Engineer: The target is beta-phosphoglucomutase from Lentilactobacillus, possibly just one domain of it, and the binder is a nanobody.

The target sequence is MTKFDDIKGFVFDLDGVITDTSVFHSQAWHQVADKVGAPWSQELEDGLKGISRMDSLEMILKAGNLSDKYTDEEKLTLQLKEYQLSQVS

The starting nanobody is QVQLVESGGGLVQAGGSLRLSCAASGIIVSNYIMAWYRQDPGKQRALVARIFRNDAIDYDDSVKGRFTISRDNAKNTVHLQMNSLKPEDTAVYYCNALNIPEDLNYWGQGTQVTVSS

Here is the predicted structure of the unmutated complex.
Amino acid sequence: MTKFDDIKGFVFDLDGVITDTSVFHSQAWHQVADKVGAPWSQELEDGLKGISRMDSLEMILKAGNLSDKYTDEEKLTLQLKEYQLSQVS
Amino acid sequence: QVQLVESGGGLVQAGGSLRLSCAASGIIVSNYIMAWYRQDPGKQRALVARIFRNDAIDYDDSVKGRFTISRDNAKNTVHLQMNSLKPEDTAVYYCNALNIPEDLNYWGQGTQVTVSS
Repeated sequence: MTKFDDIKGFVFDLDGVITDTSVFHSQAWHQVADKVGAPWSQELEDGLKGISRMDSLEMILKAGNLSDKYTDEEKLTLQLKEYQLSQVS
Repeated sequence: QVQLVESGGGLVQAGGSLRLSCAASGIIVSNYIMAWYRQDPGKQRALVARIFRNDAIDYDDSVKGRFTISRDNAKNTVHLQMNSLKPEDTAVYYCNALNIPEDLNYWGQGTQVTVSS
């Protein structure tokens, strides 16, 4: 998956107005961080902007010292949960 | 019907030991992230120990070297061996079972641990 495929900062609606979706992604990742018990900080939130979903999850897990604790299936589920949460605008 | 039943709590003198048990029914413990949490009056539940599905283990720093979490898959139980107990370990302890893929999160009713000076 390319970097552009993972960036959801802006979309156009029917009126051609640019909508900033980065807030929804930040809120979704915050919920994921809370679920896994990783600490949330402004530095973490800023670092998640403009990177892939896989890299974002890895940054969250590193912040909690959890990088090697979850199975691949669990990691994929956490990424899907972020996607689902970020689509509820 | 899922049930987590804690046992083994009680009153113990400082320096003593307790072994908490969590008997699970309606789930297979090896399919869950199993954990022990503690709750002090007026506070949120705090993680004490967690055993992951890949057998990795995570402890709160305050209990490292004193507490040991273990899973007995044959008996479908999880244990917390609590050694070198201190008065500050006094709390209600809860068993937790989390399955991330299925979005399932279960809690026991809790067992009181009281450590006297």

Where does it sit?

Analyst: On helices bearing target K35, V36, E73, E74, T77, L78 and K81, and on loops bearing G37, L66, D68, K69 and Y70. Both chains are numbered sequentially, without an antibody scheme. The nanobody's CDR1 meets target Y70, CDR2 lies mainly along the loop containing that tyrosine, and CDR3 rests on the helix that follows. All structures and binding effects here are computed by a model, not measured.

Engineer: The starting design is the incumbent, meaning the best so far, and each trial is compared with the incumbent of the moment. What does the nanobody replacement I100V do?

Analyst: Predicted affinity decreases. I100, in CDR3, nestles against target Y70, E74, T77 and L78. Valine is a carbon shorter and may fill that space less well, though the variant's placement is too uncertain to read contacts from.

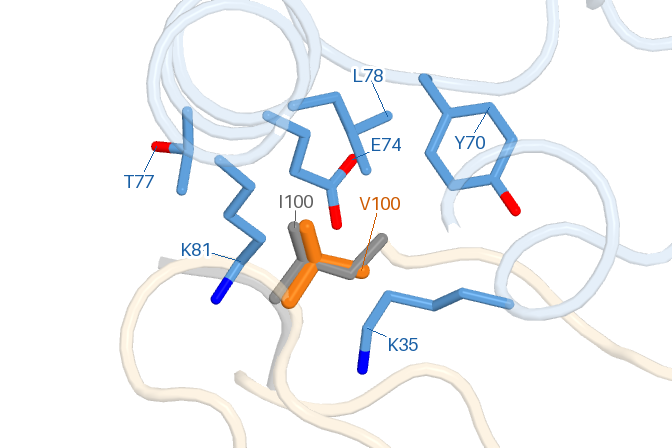
I100V near target Y70, E74, T77 and L78, with the old side chain gray, the new one orange and target residues blue. Throughout, dashed lines are the polar contacts of just the one model drawn; the text goes by what most predictions agree on, which may be fewer bonds.

Engineer: And D103H, also in CDR3?

Analyst: It brings a large predicted loss. D103 forms a salt bridge with target K81. No reliable binding mode emerges with histidine, probably because a mostly neutral ring cannot stand in for the negative charge.

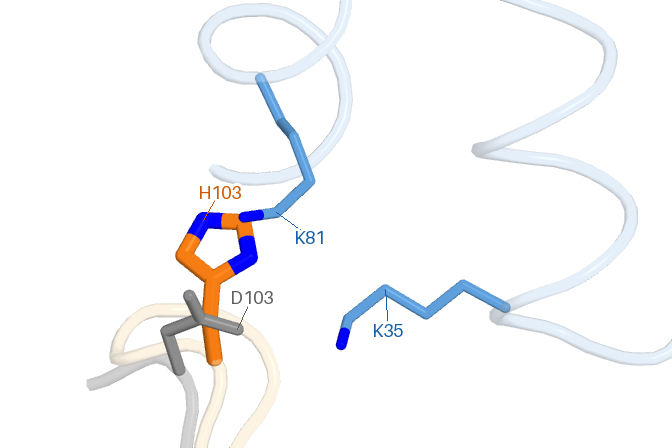
D103H laid onto the earlier design's pose, near target K35 and K81.

Engineer: What about F52R in CDR2?

Analyst: Predicted affinity falls sharply. The F52 ring lies against target K69 and Y70, whereas the arginine variant has no well-defined position. A positive charge beside that lysine is plausibly a poor substitute for a flat, nonpolar surface.

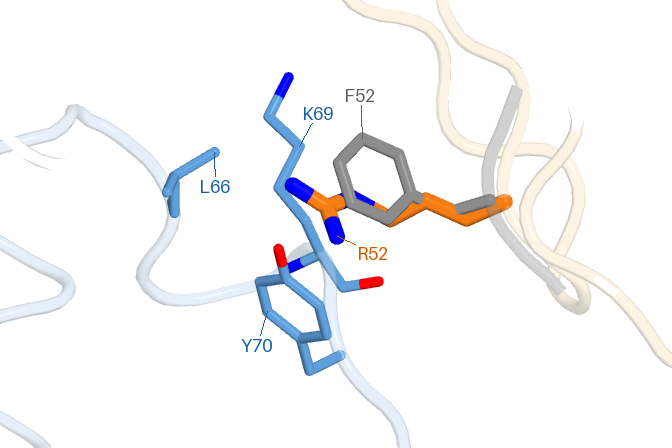
F52R laid onto the earlier design's pose, near target L66, K69 and Y70.

Engineer: How does N54Q fare?

Analyst: It is predicted to be strongly deleterious. N54, in CDR2, hydrogen-bonds to the backbone of target D68. Glutamine offers the same amide one carbon farther out, yet the complex becomes uncertain, which suggests that the bond depends on precise reach.

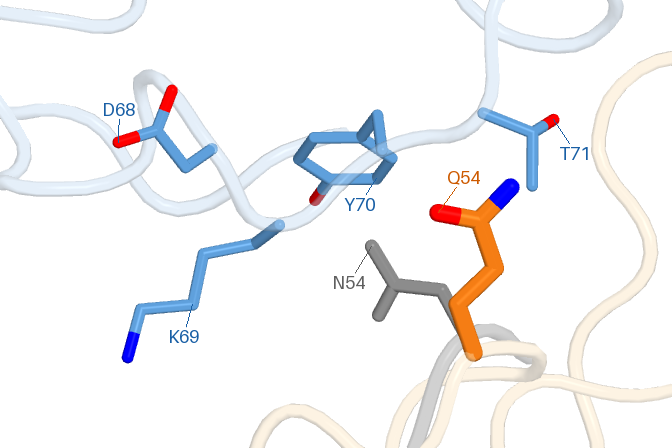
N54Q laid onto the earlier design's pose, near target D68, K69, Y70 and T71.

Engineer: Suppose N54H and D103Y come together?

Analyst: The pair gives a large predicted loss. Rings replace both the amide that bonds to target D68 and the carboxylate that pairs with target K81. There is no dependable structure to inspect, and either replacement could be responsible.

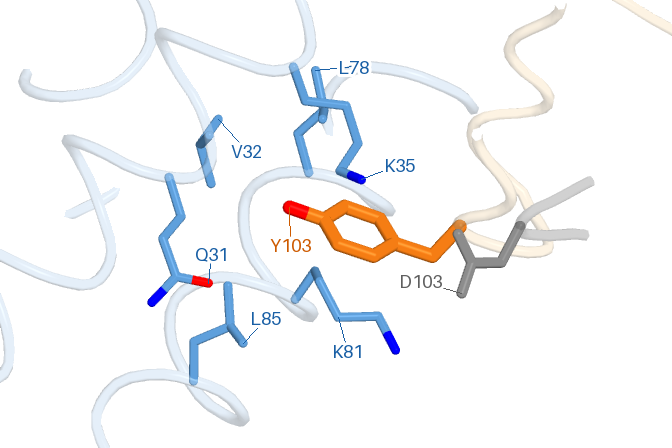
D103Y with nearby target residues, including K35, L78 and K81.

Engineer: What happens with A56K and I57T in CDR2?

Analyst: Predicted affinity increases, and this design becomes the incumbent. A56 rests against target K69. Lysine keeps that contact and also reaches target D68, lying against it and forming a salt bridge. Meanwhile, the backbone hydrogen bond from nanobody position 57 to target K69 fades to a glancing contact. The new charge pair is the likelier source of the gain, but neither replacement is tested alone.

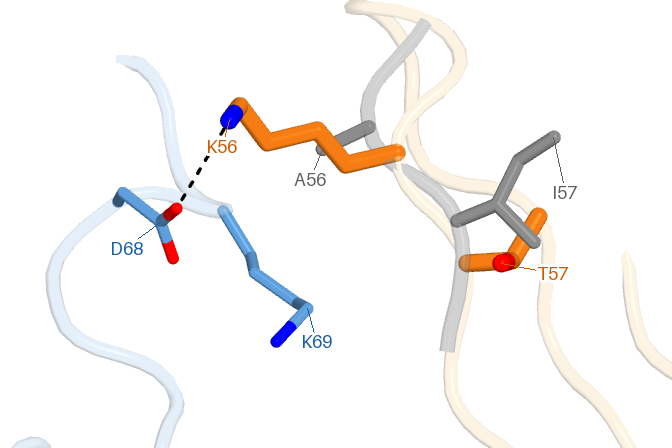
A56K and I57T beside target D68 and K69.

Engineer: With those carried forward, what does I33P do in CDR1?

Analyst: Predicted affinity drops steeply. I33 leans on target Y70, and with proline the model cannot settle on a complex. Proline changes the side chain's shape, restricts the backbone and removes its amide hydrogen, so both the contact and the local fold may suffer.

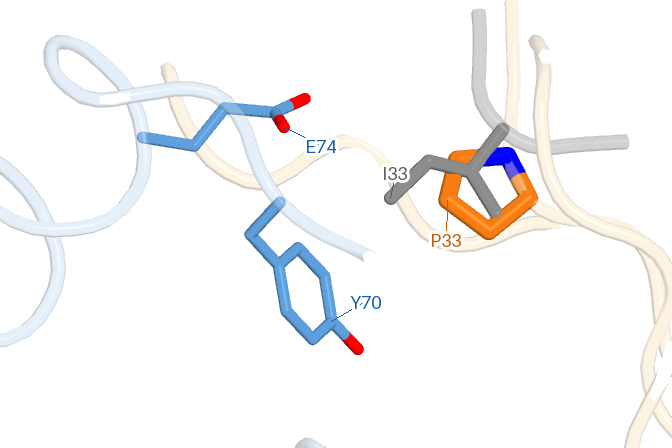
I33P near target Y70 and E74.

Engineer: How about P101I with N105D, both in CDR3?

Analyst: Together they are predicted to be beneficial, and both enter the incumbent. Isoleucine lies against target E73 and E74, as proline does, and position 105 has no lasting target contact in either form. The difference appears at nanobody D103, which adds a salt bridge with target K35 to the one with K81. Removing proline may let the loop adjust, but the credit belongs to the pair.

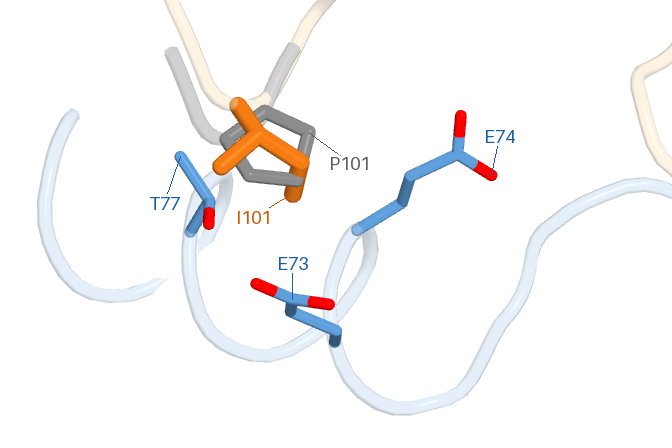
P101I beside target E73, E74 and T77.

Engineer: What does N31K do in CDR1?

Analyst: It yields a predicted gain and joins the incumbent. Neither asparagine nor lysine touches the target consistently here, so the contacts do not explain the result.

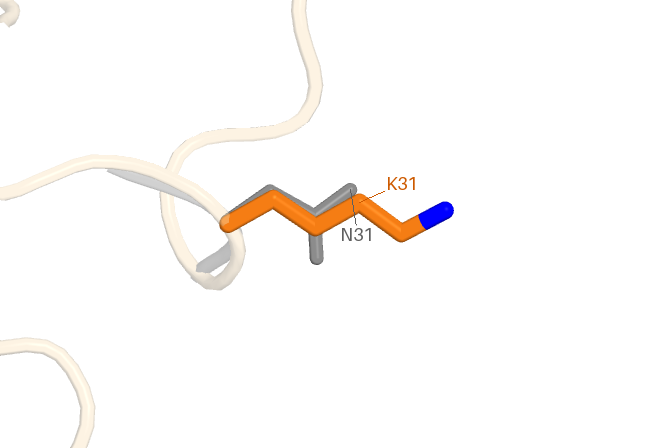
N31K, with no target residue close enough to be drawn.

Engineer: And F52V combined with N54E?

Analyst: A large predicted loss follows, with no trustworthy placement of the nanobody. Valine removes the ring that covers target K69 and Y70. Glutamate cannot donate a side-chain hydrogen bond to the target D68 backbone, and it brings negative charge near that aspartate. Either could contribute.

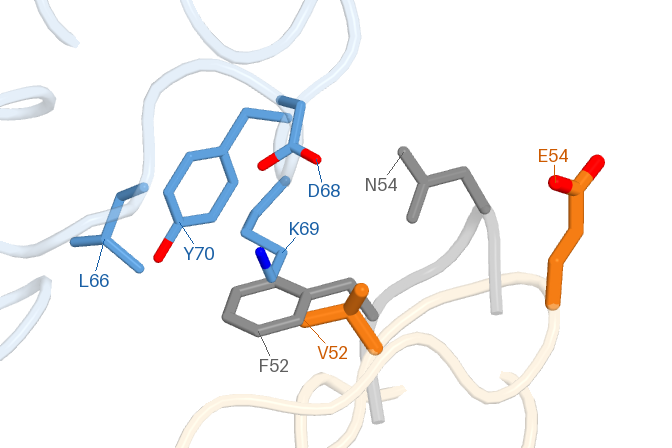
F52V and N54E near target L66, D68, K69 and Y70.

Engineer: What about I33P together with R50S?

Analyst: Predicted affinity decreases greatly. The incumbent has I33 against target Y70, and R50, in CDR2, hydrogen-bonded to the backbone of target V36. The variant's arrangement is unresolved. Serine is probably too short for that bond, but I33P alone is already very damaging in the predictions, so this says little about position 50.

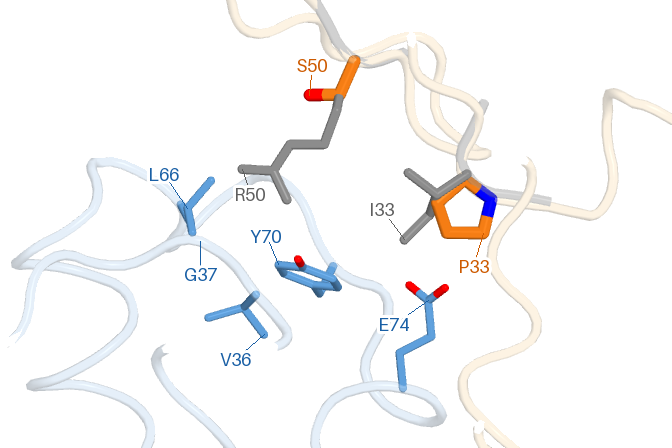
R50S and I33P laid onto the earlier design's pose, near target V36, G37 and Y70.

Engineer: How does I33L compare?

Analyst: It is predicted to be deleterious. Leucine still meets target Y70, but nanobody I100 loses its contact with target E74. The two isomers branch at different carbons, so isoleucine's particular shape may help seat CDR3 as well as touch the tyrosine.

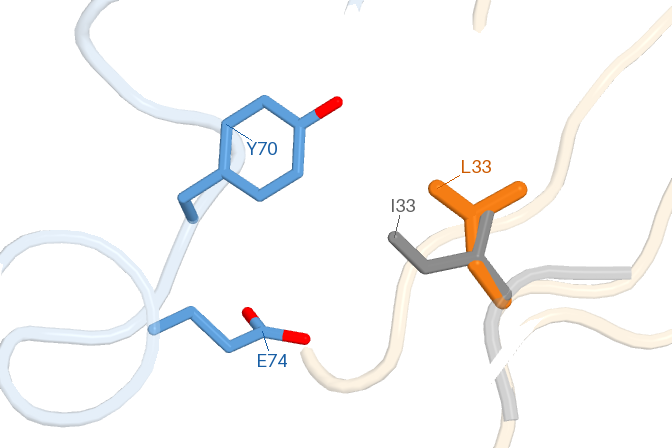
I33L near target Y70 and E74.

Engineer: What comes of I101E and D103S?

Analyst: Predicted affinity falls a long way, and the binding mode becomes unclear. Glutamate puts negative charge where isoleucine rests on the acidic target E73 and E74, while serine removes the charge that pairs with target K35 and K81. Both look unfavorable, though their shares cannot be separated.

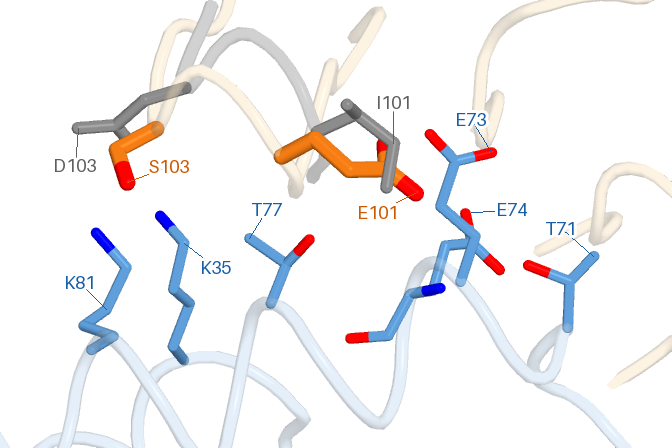
D103S and I101E laid onto the earlier design's pose, near target K35, E73, E74 and K81.

Engineer: And I28T in CDR1 with N99S in CDR3?

Analyst: The combination is predicted to be roughly neutral, so the incumbent stays. Neither position holds a persistent target contact before or after, which is consistent with so little change.

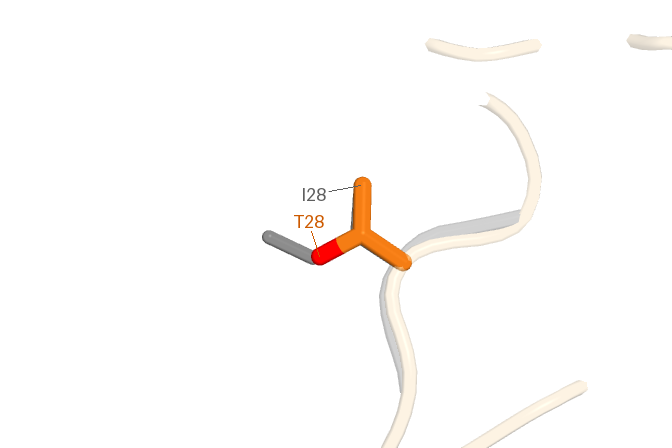
I28T, with no target residue close enough to be drawn.

Engineer: What does R50N do?

Analyst: On its own it causes a large predicted loss. Arginine's long side chain reaches the backbone of target V36. Asparagine can also donate hydrogen bonds but presumably falls short, as serine would, and the model finds no convincing complex.

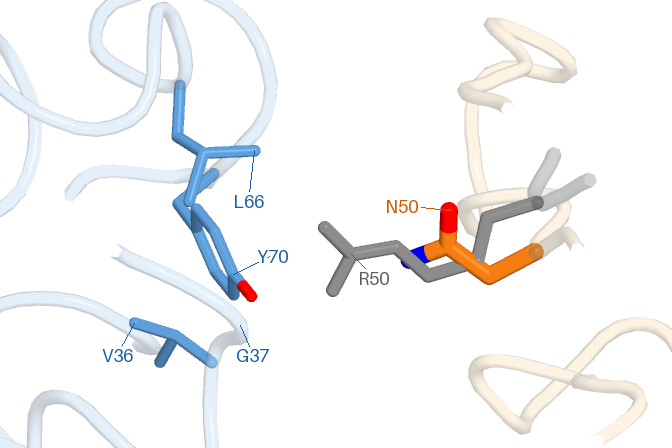
R50N near target V36, G37, L66 and Y70.

Engineer: How does N54R fare alongside I100V?

Analyst: Predicted affinity decreases. Arginine gives up the hydrogen bond to target D68 and lies against target T71 instead. Valine keeps target E74, T77 and L78 but loses Y70, which fits the earlier result for I100V alone. Nanobody T57 gains a backbone hydrogen bond to target K69, yet the trial still trails the incumbent. Position 54 can evidently hold a long side chain in the model, but the separate effect of arginine is unknown.

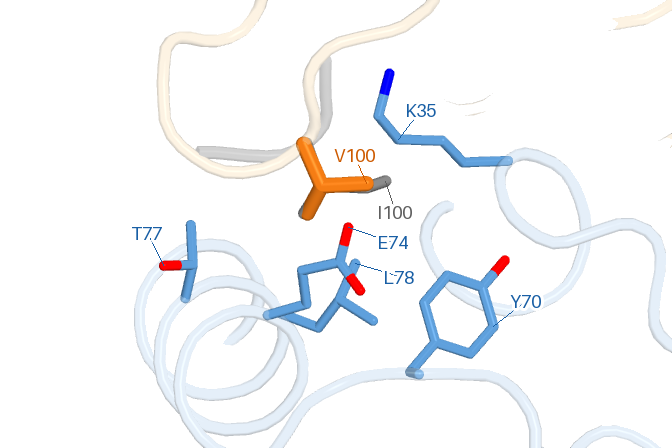
I100V near target Y70, E74, T77 and L78.

Engineer: And I100T?

Analyst: That replacement is predicted to be highly deleterious. Isoleucine's packing against target Y70, E74, T77 and L78 gives way to faint contact with T77 and K81. The nanobody shifts, and its I101 loses target E74. Threonine is about valine's size but carries a hydroxyl, so the two results suggest that this spot needs both bulk and nonpolar character.

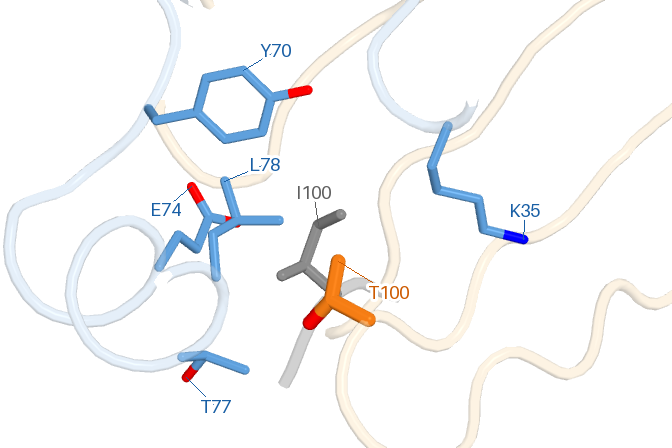
I100T near target Y70, E74, T77 and L78.

Engineer: What about R53F in CDR2 with D103A?

Analyst: The result is a large predicted loss, without a credible docked structure. R53 forms salt bridges with target E73 and E74 in the starting design, but only grazes E74 in the incumbent. Alanine at 103 cannot pair with target K35 or K81, making it the likelier cause, although R53F is never tested alone.

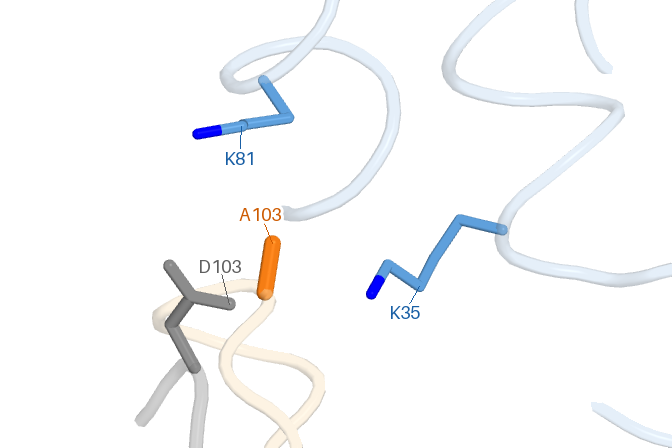
D103A near target K35 and K81.

Engineer: Which design is best overall?

Analyst: The one carrying N31K, A56K, I57T, P101I and N105D. Its predicted affinity is far above that of the starting design, and its interface is modelled with confidence.

Its sequence is QVQLVESGGGLVQAGGSLRLSCAASGIIVSKYIMAWYRQDPGKQRALVARIFRNDKTDYDDSVKGRFTISRDNAKNTVHLQMNSLKPEDTAVYYCNALNIIEDLDYWGQGTQVTVSS

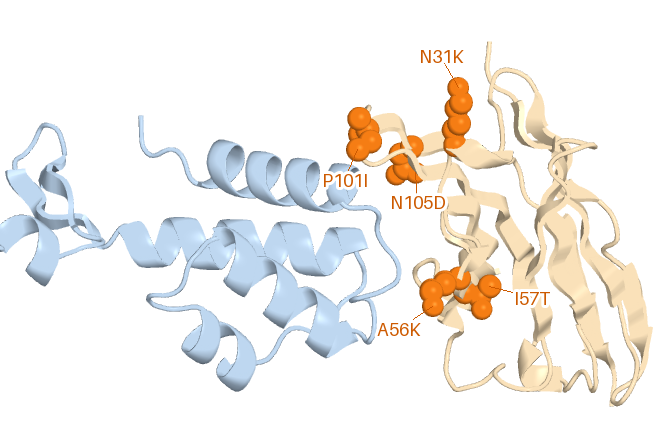
The whole final complex, with the target pale blue, the binder pale orange and side chains that differ from the start as orange spheres.

Engineer: So what does this target want from a binder?

Analyst: The predictions favor a closely fitted nonpolar core around target Y70, supplied by nanobody I33, F52 and I100. That means isoleucine's shape at 33, an aromatic ring at 52, and a full-sized hydrophobic side chain at 100 that also covers target E74, T77 and L78.

Around that core, they favor hydrogen-bond donors of suitable length: long R50 for the target V36 backbone and short N54 for the target D68 backbone. They also favor complementary charges, with D103 pairing with target K35 and K81, and K56 with target D68. Nanobody I101 sits against target E73 and E74. The support for K56 and I101 comes from paired replacements, and the predicted benefit of K31 has no explanation in the contacts.

The predictions argue against shrinking position 100 or making it polar, putting proline at 33 or positive charge at 52, shortening 50, and removing the charge at 103. Acidic residues at 54 or 101 also look unpromising, though they appear only in combinations. Even the conservative replacements I33L, N54Q and I100V bring predicted losses, so this site appears to favor exact shape and reach as well as matching chemistry.